The target is a bacteriophage protein from Alcaligenaceae, or possibly one domain of it: MSNPFRQARREKRRNKPYRPRAVHTPMLVATDLVLRPLEQIIDQLERDGTVTTDAKGYAVFQAGDGQWYPSDEAIEGVIWHFEMFCTRHGRELPLDGLRELHIALHYIKPVMESTVVKLKDAMPVLRRAMAMADPDDQLDLLQQTRIKAEMEARA

The starting binder is a 90-residue minibinder: MEELRRENEAAFREAMREVRGKLEEYERELERFGLGEALREVREKLDEIEEEAKRIDPDSPDGIRARNRLVNEAQRAVRKLVRRLERARR

Predicted structure:
Amino acid sequence: MSNPFRQARREKRRNKPYRPRAVHTPMLVATDLVLRPLEQIIDQLERDGTVTTDAKGYAVFQAGDGQWYPSDEAIEGVIWHFEMFCTRHGRELPLDGLRELHIALHYIKPVMESTVVKLKDAMPVLRRAMAMADPDDQLDLLQQTRIKAEMEARA
Amino acid sequence: MEELRRENEAAFREAMREVRGKLEEYERELERFGLGEALREVREKLDEIEEEAKRIDPDSPDGIRARNRLVNEAQRAVRKLVRRLERARR
């Protein structure tokens, strides 16, 4: 599946209608759609010491549709998703590592070891939060994140 | 610009300072558990990484990627050594 946050930015020329539907996605599947790209990036950092980059040095990842997307924008979308979740439900989640990762990828800076540790510690907490969340709420949050990404891309 | 170059160089130095600080944190235990030679080997690798980084253009896309790769090499070397210590302590 394409990265919903980047897809809005990349498809200005061919702007497909986004139509939210009452689709019940299993919570485990929804968790994988949001968190799998992040887990792949973390695994890549630990294994290879780097992430895949484009010719300019910006990090990219390959989505389920086979297309390449900017990793920093995907991480930003994940942050927006969880921030909206936290605000909506009055909760706190450990997002500092995600914010650090986003900044490092966006500005092509080294990813600090402390950032990787924070990310690894946060992942079980984030995964549990998504697995316990109401499925309809998760789909609505994904819609709101996509709308936010489209509005940012039009600016 | 000179300001952006200083920021990139500062980011590299900060990352390497963190890596060396982690080694310093475990130094006594590494020596105690028979990993003193491995510690010295990792320190030599970190010195080589810092010297190599000086020869790489910090402002070009290729140079930025290469210097980031060097930081990750340093982080991996220390991570492996700490895992060896953790196994030795058990």

The site centres on two stretches of the target, Leu45 to Gly57 and Tyr107 to Ser114, which mix charged residues, exposed loop backbone and the nonpolar side chains of Ile108, Pro110 and Met112. The binder meets them with its first and third helices. All structures and changes in binding described here are computed, not measured. Each design is compared with the current lead, initially the starting binder.

The first design carries Q75N, and predicted affinity decreases. Binder Gln75, in the third helix, hydrogen-bonds to the backbone of target Val111. Asparagine keeps the amide but is one methylene shorter and may fall short, although the variant's placement is too uncertain to confirm this.

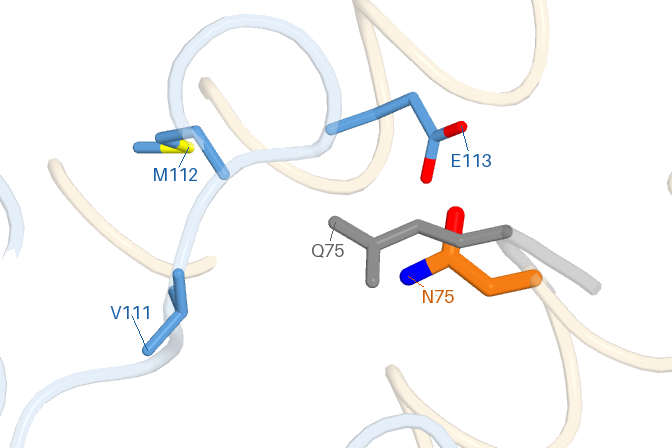
Q75N beside target Val111, Met112 and Glu113, with the old side chain in gray, the new one in orange and target residues in blue. The close-ups each come from a single predicted structure, whose polar contacts are dashed; some don't hold up in repeat predictions, and the text doesn't count them.

N72L, one turn earlier, is predicted to diminish binding. Binder Asn72 rests against target Gly49 and hydrogen-bonds to its backbone. Leucine is similar in size but cannot form that bond, a plausible cost, though no reliable model of the complex emerges.

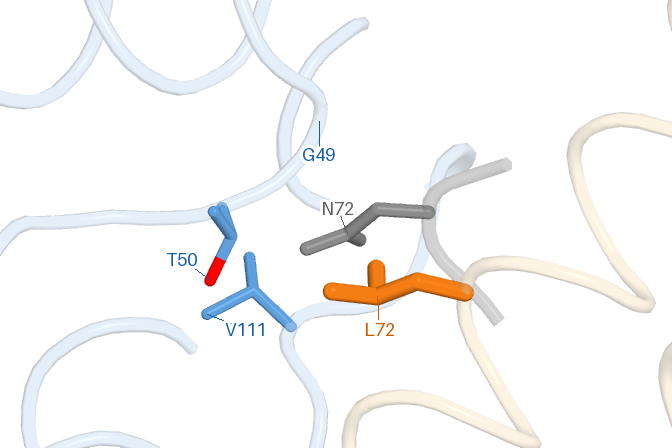
N72L near target Gly49, Thr50 and Val111.

For Q75Y, the predicted effect is negative. The variant's contacts are unresolved, but a rigid ring may be unable to place its hydroxyl where the amide met target Val111. Together with Q75N, this suggests that glutamine's length and flexibility suit the position.

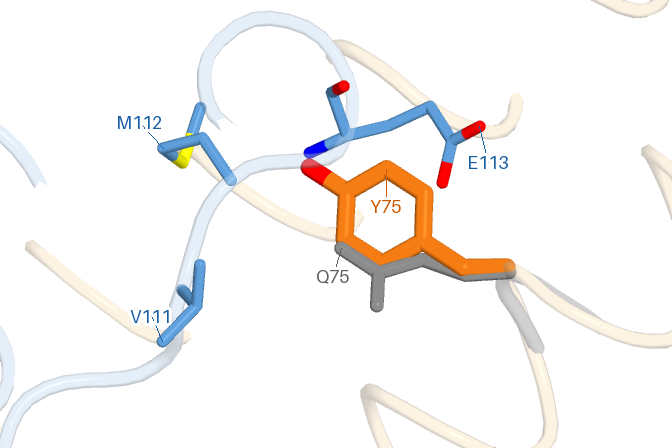
Q75Y overlaid on the earlier design's pose, near target Val111, Met112 and Glu113.

With E18R, in the first helix, predicted affinity decreases. Binder Glu18 lies along target Met112, Glu113 and Ser114, hydrogen-bonding to the backbone of the last two and to the serine itself. Arginine swaps an acceptor for a donor and probably cannot reproduce these bonds, although its position remains undetermined.

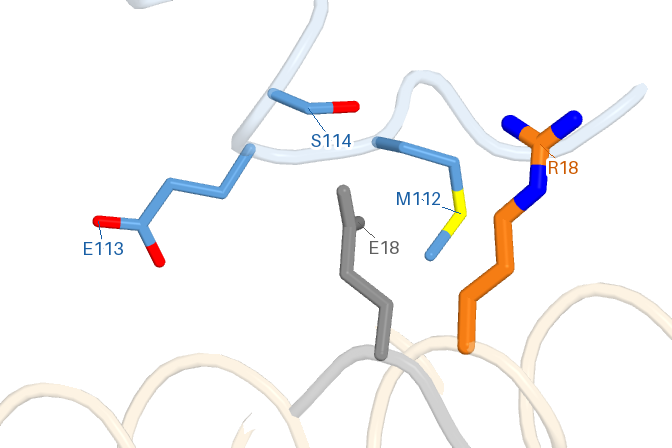
E18R beside target Met112, Glu113 and Ser114.

E18D is predicted to diminish binding. This substitution preserves the charge, so charge alone seems insufficient. Without a dependable structure, the simplest inference is that the target backbone calls for a carboxylate at glutamate's reach.

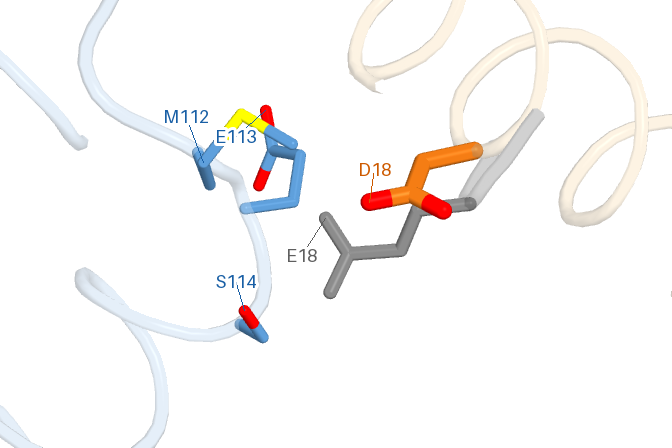
E18D beside target Met112, Glu113 and Ser114.

The predicted effect of E14I is negative. Binder Glu14, in the first helix, lies against target Met112, so a hydrophobic replacement looks reasonable. Branched isoleucine may fit less well than a flexible chain, but the model cannot place this variant with confidence.

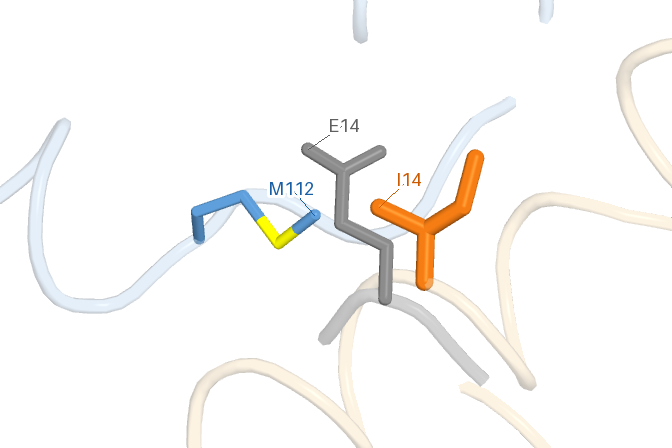
E14I next to target Met112.

When N68M is introduced, predicted affinity decreases. Binder Asn68, in the third helix, touches target Pro110. Methionine offers more nonpolar surface but is longer and gives up the amide; the uncertain structure does not reveal which difference matters.

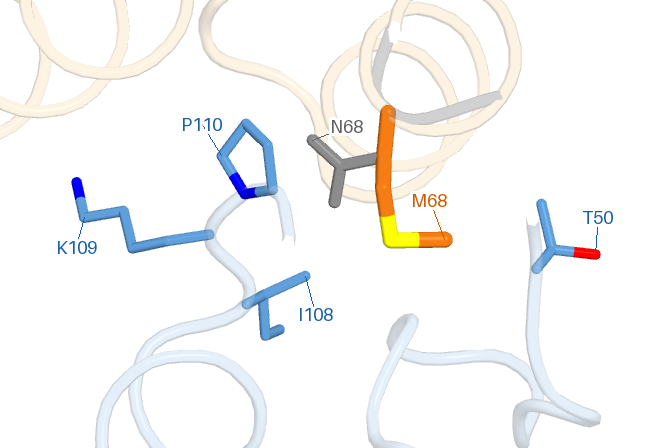
N68M overlaid on the earlier design's pose, among target Thr50, Ile108, Lys109 and Pro110.

R65W leaves predicted affinity about the same, and the substitution is not kept. Binder Arg65, in the third helix, hydrogen-bonds to the backbone of target Asp54 and Ala55 and contacts Gly57. Those bonds may contribute little, or tryptophan may compensate in ways the poorly defined complex does not show.

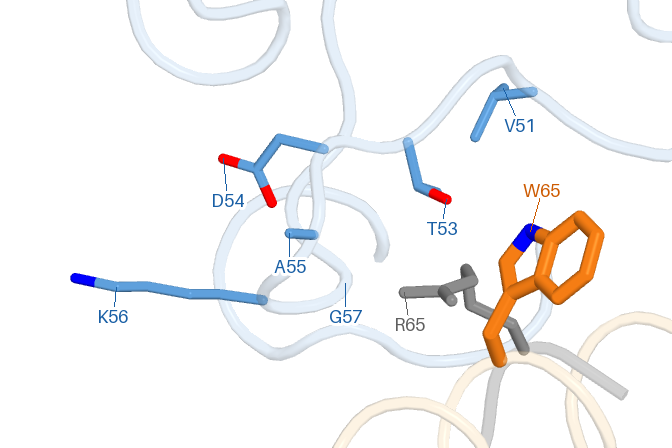
R65W beside target Val51 and the loop from Thr53 to Gly57.

E14Y is predicted to diminish binding. Aromatic rings often pair well with methionine, but no trustworthy arrangement against target Met112 is found. Since isoleucine also does worse here, glutamate's flexibility or charge may matter more than added hydrophobic surface.

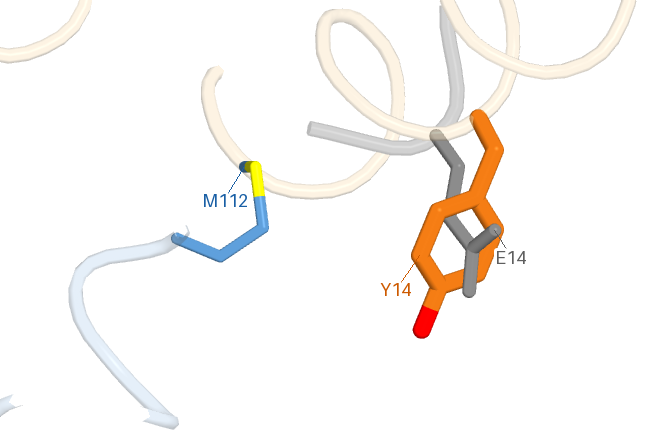
E14Y next to target Met112.

For R79W, predicted affinity decreases. Binder Arg79, late in the third helix, forms a salt bridge with target Glu113. Tryptophan removes that pairing and perhaps gains nothing in exchange, though where its bulky indole sits is unclear.

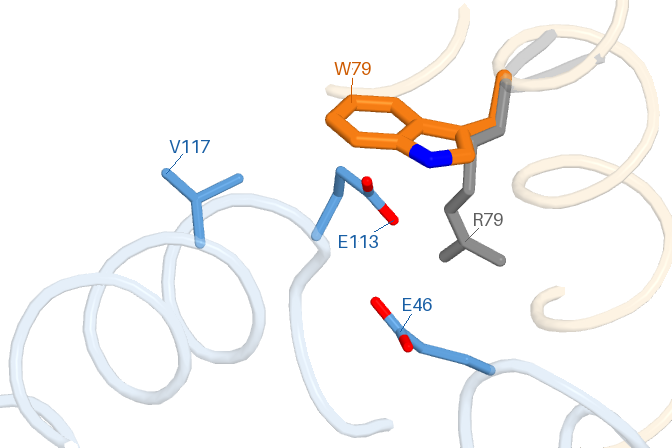
R79W overlaid on the earlier design's pose, near target Glu46, Glu113 and Val117.

V71I has a negative predicted effect. Binder Val71, in the third helix, makes a nonpolar contact with target Pro110. The variant cannot be positioned reliably, but sensitivity to one extra methylene suggests a snug fit.

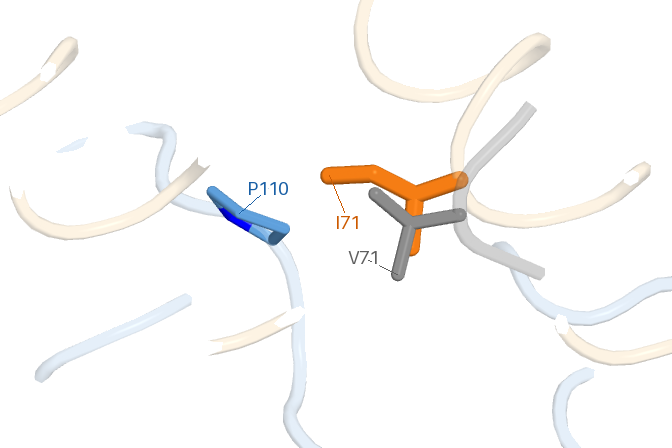
V71I against target Pro110.

N8D is predicted to diminish binding. Binder Asn8, early in the first helix, hydrogen-bonds to target Lys109, and aspartate could in principle make this a salt bridge. The variant has no well-defined binding mode, and the known contacts do not explain the loss.

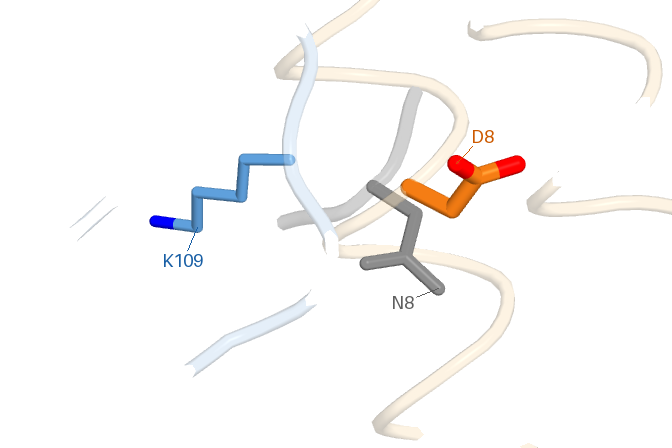
N8D next to target Lys109.

With P61E, predicted binding is essentially unchanged, and the current lead stands. Binder Pro61, at the start of the third helix, touches target Lys56. Glutamate might pair with that lysine, but neither a net benefit nor a settled geometry appears.

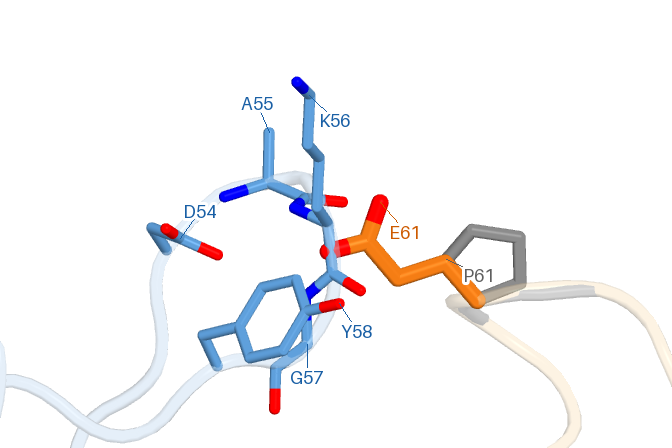
P61E overlaid on the earlier design's pose, beside the target loop from Asp54 to Tyr58.

N8Y is predicted to boost binding, and this design becomes the current lead. Where Asn8 hydrogen-bonded to target Lys109, binder Tyr8 lies against that lysine and hydrogen-bonds to the backbone of Tyr107. A ring with a polar tip plausibly supplies surface and reach that asparagine and aspartate lack.

Contacts also shift in the third helix. Binder Pro61 and Ile64 now meet target Phe5, Ile64 leaves Ile108, and Arg65 trades its backbone bond to Ala55 for one to Lys56.

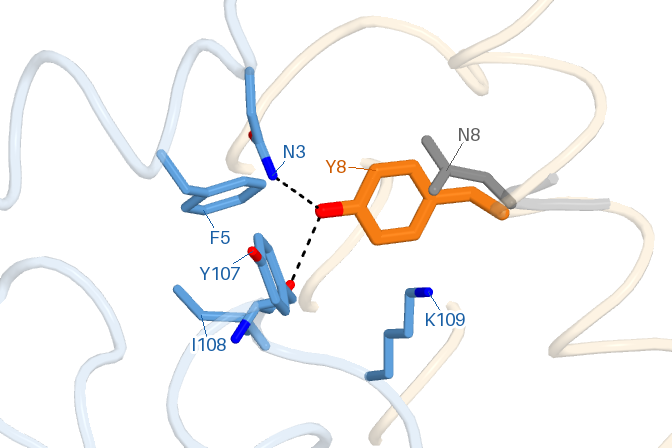
N8Y near target Phe5, Tyr107, Ile108 and Lys109, with the earlier binder overlaid on the variant's pose.

When R79Y is added to the Tyr8 design, predicted affinity increases greatly, and the substitution is kept. The salt bridge to target Glu113 disappears, and binder Tyr79 instead lies across target Glu46, Arg47, Asp48 and Gly49. A single ring may fit this helix end better than arginine or the larger tryptophan, although tryptophan was tested only without Tyr8.

Elsewhere, binder Tyr8 gains contact with target Tyr107, and binder Asn68 with target Ile108. The predicted gain comes despite binder Glu18 losing its interactions with target Ser114 and approaching the like charge of Glu113.

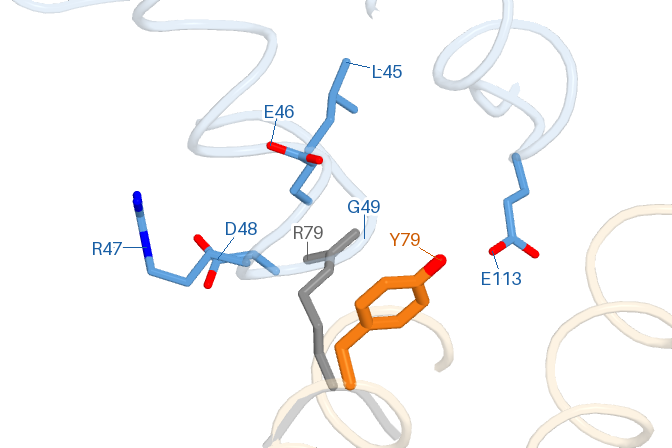
R79Y near target Leu45 to Gly49 and Glu113, with the earlier binder overlaid on the variant's pose.

The best design overall is N8Y+R79Y, with a confidently modelled interface and far higher predicted affinity than the start: MEELRREYEAAFREAMREVRGKLEEYERELERFGLGEALREVREKLDEIEEEAKRIDPDSPDGIRARNRLVNEAQRAVYKLVRRLERARR

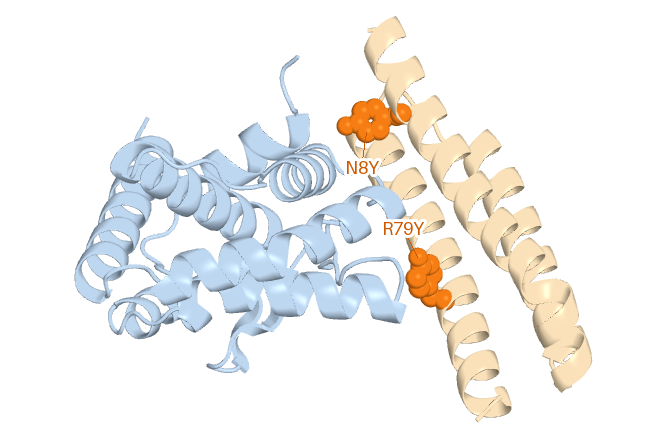
The final complex, with the target in pale blue, the binder in pale orange and the substituted side chains as orange spheres.

Against this target, the predictions favor tyrosines at binder positions 8 and 79, the first against target Tyr107 and Lys109 and the second across Glu46 to Gly49. Between them, small nonpolar residues, binder Ala15 and Val71, cover target Pro110, while binder Pro61 and Ile64 meet Phe5.

Exposed target backbone appears to want polar side chains of the right length. In the final model, binder Glu18 bonds to the backbone of Glu113, Gln75 to that of Gly49 and Arg76 to that of Val51, while Asn72 bonds to Thr50. Binder Glu7, Lys22 and Arg83 form salt bridges with target Lys109, Glu113 and Asp48, respectively, though none of these three was varied.

As judged on the starting binder, positions 61 and 65 tolerate the replacements tried. The predictions argue against shortening Glu18 or Gln75, reversing the charge at 18, enlarging Val71, or placing aspartate at 8 or tryptophan at 79. They also disfavor trading the polar residues at 14, 68, 72 and 75 for the hydrophobic or aromatic ones tested.